Editing an antibody Fv against a NADAR family protein

A glutamate just ahead of a short strand was the most distinctive residue of this site, offering a binder both its backbone and its negative charge. The target was a NADAR family protein from the Terrabacteria group, possibly one domain of it. All structures and binding changes were computed, and none was checked by experiment.

Target: MGRDRSRPLRPDWGEVKEDAMRRALAAKFAAHPDLRVLLLSTGSEEIVENAPGDFYWGAGRDGTGKNRLGALLMELRAALQTGG

Starting Fv: VH: EVQLVQSGAEVKKPGASVKVSCEASGYIFTIFLMNWVRQATGQGPEWMGWMSPLSGSTGYAQKFQGRVTLTGDTSISTAYMELSSLRSEDTAVYYCARGPGMLGNIIIRVKPLWGRGTLVTVSS VL: DIVMTQSPSILSASVGDRVTITCRASQTIIRDLAWYQQKPAEAPKLLIYKRSTLASGVPSRFSGSGSGTEFTLTISSLQPDDFGIYYCQQESPYVWNFGQGTKVEIK

Predicted complex (target, then binder):
Amino acid sequence: MGRDRSRPLRPDWGEVKEDAMRRALAAKFAAHPDLRVLLLSTGSEEIVENAPGDFYWGAGRDGTGKNRLGALLMELRAALQTGG
Amino acid sequence: EVQLVQSGAEVKKPGASVKVSCEASGYIFTIFLMNWVRQATGQGPEWMGWMSPLSGSTGYAQKFQGRVTLTGDTSISTAYMELSSLRSEDTAVYYCARGPGMLGNIIIRVKPLWGRGTLVTVSS
Amino acid sequence: DIVMTQSPSILSASVGDRVTITCRASQTIIRDLAWYQQKPAEAPKLLIYKRSTLASGVPSRFSGSGSGTEFTLTISSLQPDDFGIYYCQQESPYVWNFGQGTKVEIK
């Protein structure tokens, strides 16, 4: 469920999109302890989604993409390290 | 401690094969690619190929295609490089080196980690 | 295949000099670029990875920079321990390619 203020293009679309992904990732890792172990085993290393055609969620063909999926995974990893 | 421990030096005759082992410890062996690199005296390092311990997939440098076989045994966290039809030009130090982690489309960018090398001498 | 070309091939320098080694790639590097130092009869030692990240235990006089097809290793003040051969190495999804090396020697 997004924000209730409507318009042709929501000014907060990027925040809504990423919040939905955060919830999906949190649920996935909560349901799969082996995935949590794997995620935590990466320590503080950089995580990259290798999606040549996706410059927002992934690194894109030339590695210049925003890698927002990788960033959210690293965010989740950090939360799990501090929360136990 | 993260380590790559390689098998000892080998002396081989032309036409033989050699199989070098590389035992990994201190990290999850299956999710990181293993690379193999060789270096002959007076020359630069030469990449031979990569192997995924998780899937068994490999990719070889063109120069070694058909002669090199890269494998792994996940039960003992060990990677292997086998080079066949040896020639005197294959005399070199052979290194294993940990590459990036690969889980489907996810890449884990790690500091490269190298074994200490295995000298293979091919002489008649 | 990506060809990595280093320049110069041989660099004569004095202790205290600022030294710059260039590595040019035949194609844009999309993942990682690393720099190694090698002393005679030793394995290559990692200096820089991820283009500019200093490896643990490497002195701060070493730095890496660059993007696209051109990358540099800089030694701000050359020390006696820094003489040797330097290699660049690219990493793109699955392939590694090394430069031919730059020998840094005493002038």

Numbering is sequential along each chain; binder residues are marked VH or VL, and unmarked ones are the target's. At the start, CDR-H3 ran along the strand, with VH N105, I107 and R109 forming backbone hydrogen bonds to target N50, V48 and E46, respectively. VH R109 also made a salt bridge with that glutamate, E46. Each mutant was compared with the parent, the best design up to that point.

The first mutant combined VH L103Y in CDR-H3 with VL A55D in CDR-L2, where neither old residue had a steady contact. Think of the pair as a predicted upgrade to binding; it became the parent. The tyrosine lay against helix residues L35 and L38, while the aspartate found no partner. A larger ring reaching a hydrophobic patch was the likelier cause, though the edits were not separated.

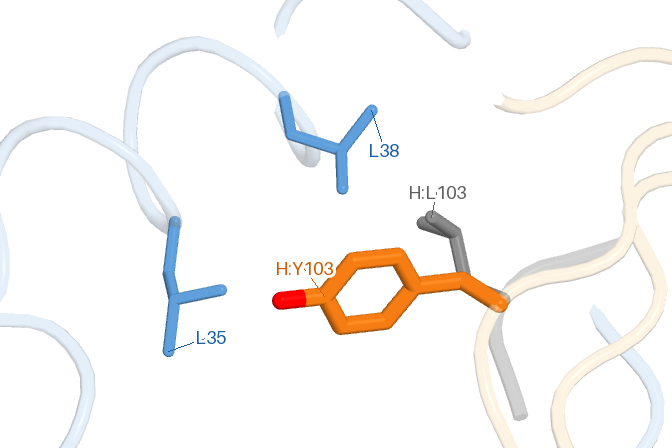
VH L103Y beside L35 and L38, with the old side chain gray, the new one orange and target residues blue. Here and below, any dashes link polar atoms that lie close in one sampled model; a bond that most other predictions lack is treated as absent in the text.

VH F32Y/S55N/S57E changed one CDR-H1 and two CDR-H2 residues, none in steady contact. With these in place, predicted binding was stronger, and all three were carried into the new parent. Only VH Y32 engaged the target, hydrogen bonding to E45. Its added hydroxyl suited a carboxylate, although the other edits may have contributed.

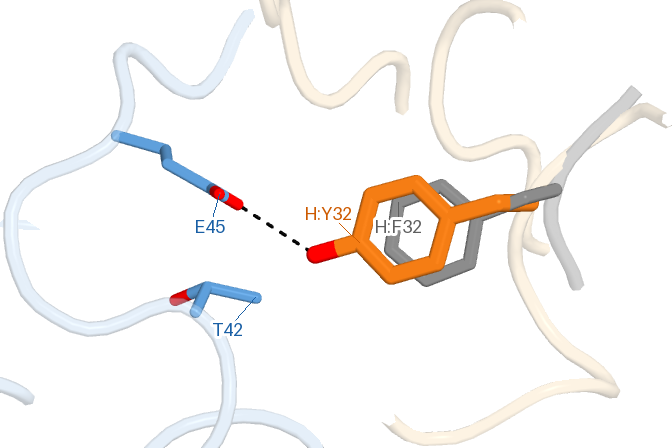
VH F32Y with target T42 and E45.

VH V110T/K111P, in CDR-H3, replaced a valine resting against E45 and a lysine with no steady partner. The prediction placed it level with the parent, which was retained. Threonine, similar in shape to valine, kept the packing, and proline grazed E45. VL I30 lost its packing against D62 at no evident cost.

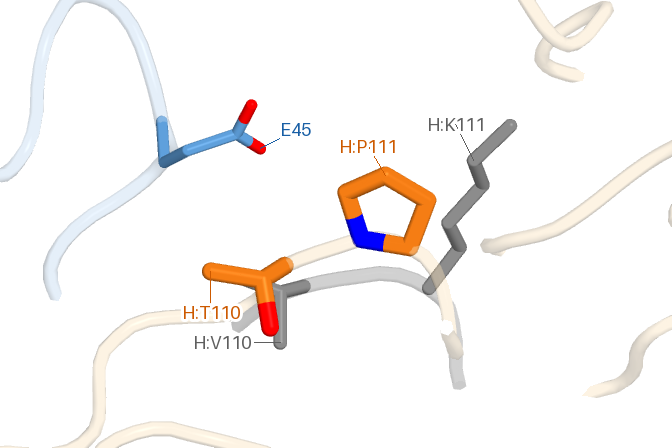
VH V110T/K111P near target E45.

VH V110T/K111P was then joined by VL D32L, at a CDR-L1 position without steady contact. The set was computed to be binding-neutral and was not kept. The leucine found no partner, both VH residues only brushed E45, and VH R109 lost its salt bridge, suggesting that this bridge alone was not decisive.

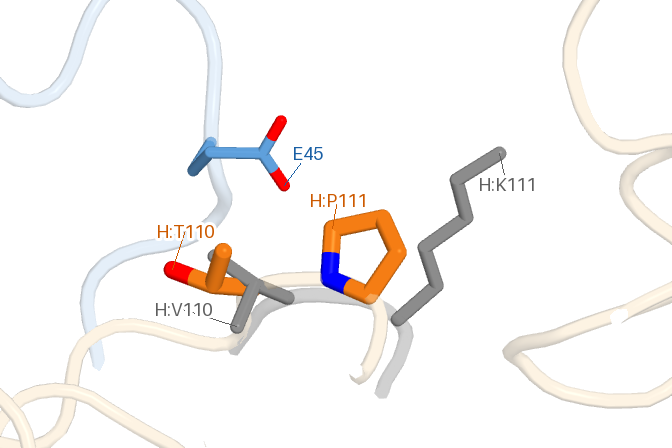
VH V110T/K111P in this mutant, with target E45.

Another mutant paired VH V110T, at the E45 contact, with VL R51A, at an unengaged CDR-L2 position. With both applied, binding was predicted to be maintained, and the parent stayed. Threonine now hydrogen bonded to E45 as well as packing there, perhaps merely replacing a bond to water. The alanine made no steady contact.

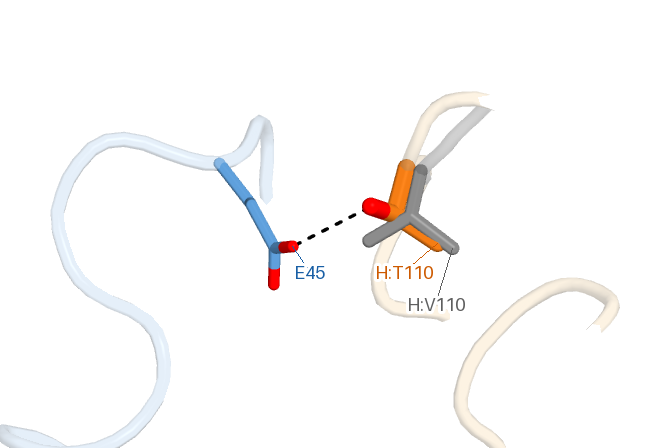
VH V110T beside target E45.

VH Y32N/I107S replaced the tyrosine bonded to E45 and the isoleucine that paired with V48 and leaned on N50. Think of it as a downgrade in modelled binding. Asparagine lost E45, while serine kept the backbone bond and traded packing for a hydrogen bond to N50. VH N105 gained one there too, but these polar contacts apparently did not repay the losses.

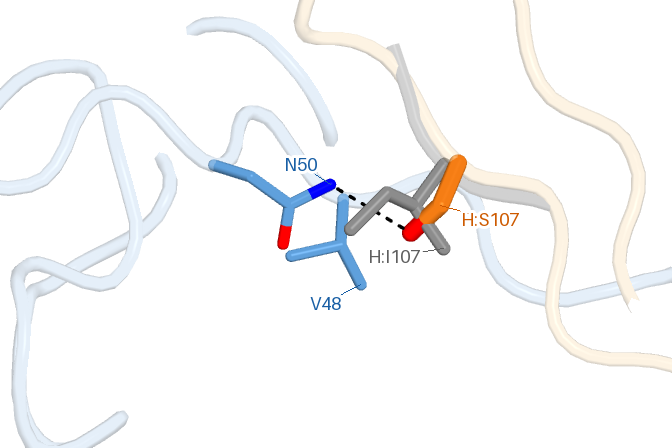
VH I107S with target V48 and N50.

VH R98E/Y103P with VL I30V altered a CDR-H3 arginine grazing E45, the tyrosine on L35 and L38, and the CDR-L1 isoleucine on D62. Predicted binding was far weaker than the parent's. The complex could not be modelled reliably, so I could only guess that proline distorted the loop or that the acidic site repelled the new glutamate.

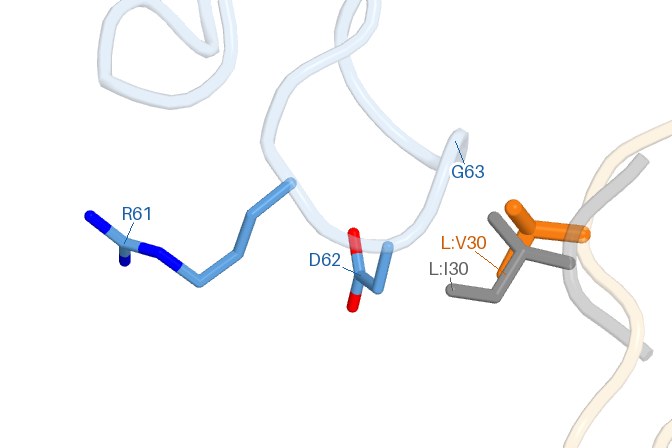
VL I30V, overlaid on the parent's pose, with target R61, D62 and G63.

VH I31S/Y103H with VL Y94W changed a CDR-H1 isoleucine on L38, the tyrosine on both leucines, and a CDR-L3 tyrosine brushing N50. The calculation placed it far below the parent. Serine scarcely reached L38, histidine kept L38 but lost L35, and tryptophan still only brushed N50. Although VH I108 gained I47, poorer hydrophobic cover of the helix was the likely cost.

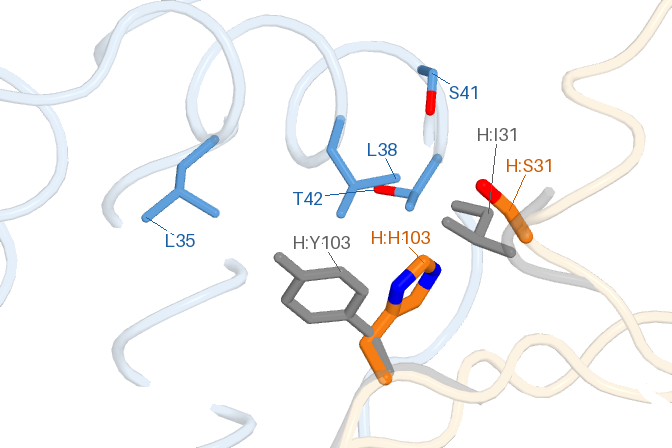
VH I31S/Y103H with target L35, L38, S41 and T42.

VH I108L/R109K replaced the isoleucine on T42 and E45 and the arginine lying across E46 and V48. It was a large predicted loss for binding. Leucine packed against T42 and I47, and lysine kept the backbone bond and packing but not the salt bridge. VH I28 left S41, while VH Y32 and I106 gained packing. These modest shifts did not fully explain so large a drop.

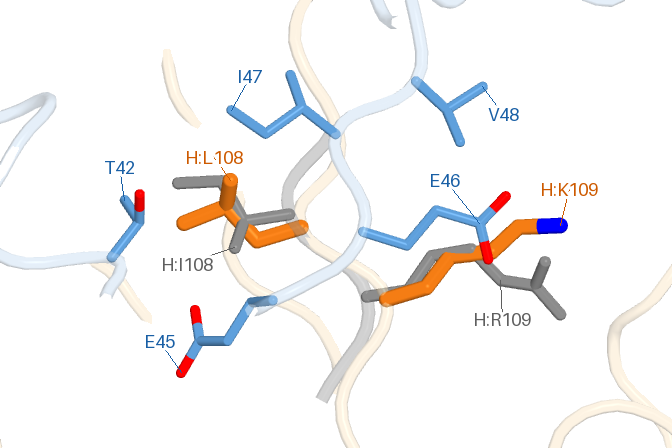
VH I108L/R109K with target T42, E45, E46, I47 and V48.

VH I107V/R109P edited the residues whose backbones paired with V48 and E46. With it applied, binding was expected to be greatly reduced. No trustworthy pose emerged. Proline lacks an amide hydrogen and restricts the backbone, so it plausibly broke the strand pairing.

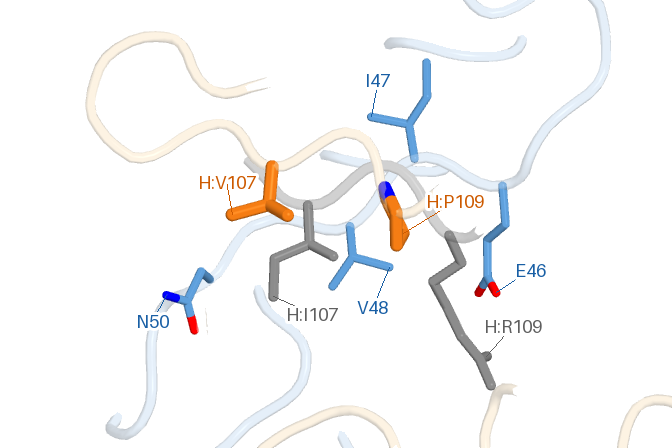
VH I107V/R109P with target E46, I47, V48 and N50.

VH I28T/R109Y with VL R31T changed a CDR-H1 isoleucine on L38 and S41, the arginine on E46, and a CDR-L1 arginine bonded to N50. Think of this as a steep predicted downgrade. Tyrosine preserved the backbone bond and packing without the salt bridge, VH T28 only skimmed S41, and VL T31 lost N50. VL D32 also sat close to E46, so charge repulsion may have compounded the lost contacts.

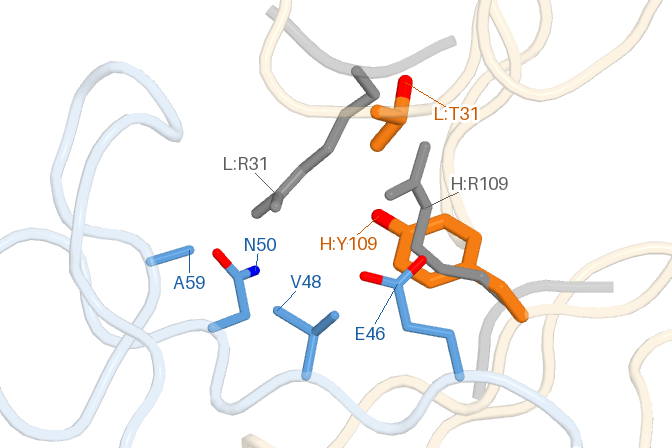
VH R109Y and VL R31T with target E46, V48, N50 and A59.

VH L54G with VL I30G removed an unengaged CDR-H2 side chain and the one against D62. Modelled binding was about the same as for the parent, which stayed. VH G54 made no steady contact, VL G30 hardly met D62, and VH I108 slipped off E45. Both packing contacts therefore seemed dispensable.

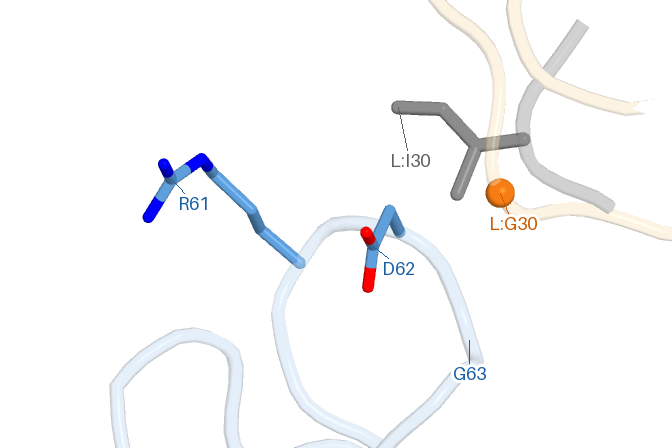
VL I30G with target R61, D62 and G63.

VH I106W/I107Y/R109W replaced side chains resting on E49, on N50, and on E46 and V48, respectively. The prediction put it far below the parent. VH W106 reached F29, L38, L39, I47 and L73, and VH Y107 lay against V48, but VH W109 kept only its backbone bond. The new hydrophobic contact apparently could not offset losing the arginine or accommodating so much bulk.

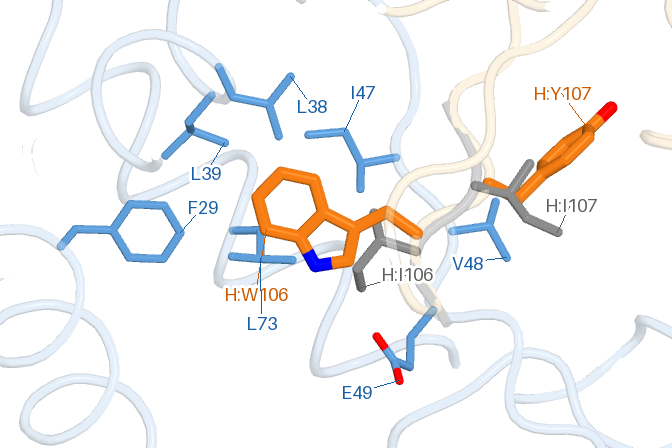
VH I106W/I107Y with target F29, L38, L39, I47, V48, E49 and L73.

VH Y32D/R109G with VL I30P changed partners of E45, E46 and D62. It was a heavy loss for computed binding. Aspartate put a negative charge beside E45, glycine retained only the backbone bond, and VH Y103 lost L38. Proline skimmed the R61 to G63 loop, where VL T28 gained packing. Mismatching both glutamates probably did most of the damage.

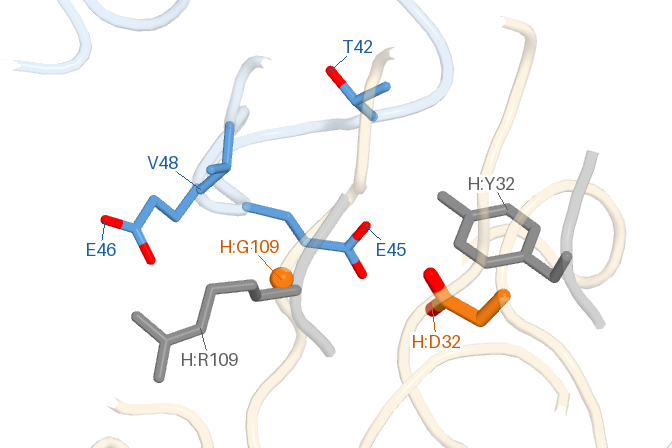
VH Y32D/R109G with target T42, E45, E46 and V48.

VH I28L/V110L with VL K50R swapped the isoleucine on L38 and S41, the valine on E45, and a CDR-L2 lysine that salt-bridged E46 in the parent. With these applied, predicted binding was reduced. VH L110 kept E45, but VH L28 only grazed the helix, and VL R50 brushed both glutamates without a bridge. Shape and reach seemed to matter even with the chemistry conserved.

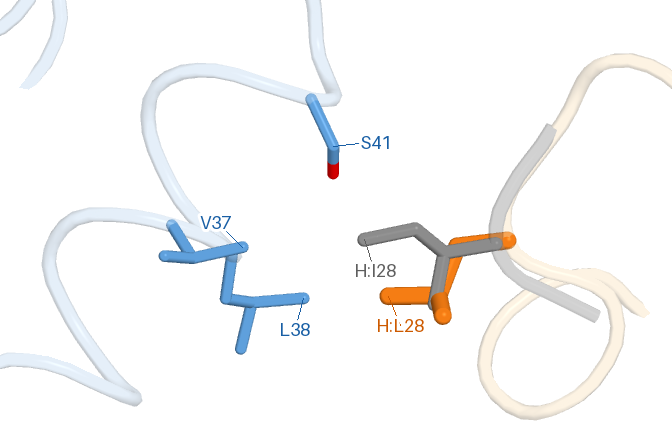
VH I28L with target V37, L38 and S41.

The best design overall was the second mutant, carrying VH F32Y/S55N/S57E/L103Y and VL A55D. It was predicted to bind far better than the start, with a confidently modelled interface.

Final Fv: VH: EVQLVQSGAEVKKPGASVKVSCEASGYIFTIYLMNWVRQATGQGPEWMGWMSPLNGETGYAQKFQGRVTLTGDTSISTAYMELSSLRSEDTAVYYCARGPGMYGNIIIRVKPLWGRGTLVTVSS VL: DIVMTQSPSILSASVGDRVTITCRASQTIIRDLAWYQQKPAEAPKLLIYKRSTLDSGVPSRFSGSGSGTEFTLTISSLQPDDFGIYYCQQESPYVWNFGQGTKVEIK

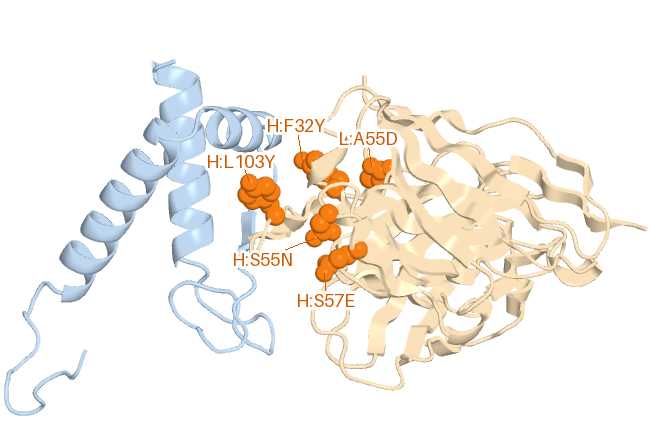
The final complex, with the target pale blue, the binder pale orange and side chains that differ from the start as orange spheres.

The predictions favored a CDR-H3 whose backbone paired with target N50, V48 and E46 through VH 105, 107 and 109, with isoleucines at VH 106 to 108. They favored hydrophobic cover of the L35 and L38 patch by VH Y103, I28 and I31, a tyrosine hydroxyl at VH 32 for E45, and positive charge from VH R109 and VL K50 at E46. VH 54, 110 and 111 and VL 30, 32 and 51 tolerated some change without gain. Every mutant that replaced VH R109 fared far worse, though each carried other edits. With that same caveat, the predictions argued against acids beside the glutamates, proline or a cluster of aromatics in the paired strand, and smaller or more polar side chains over the helix.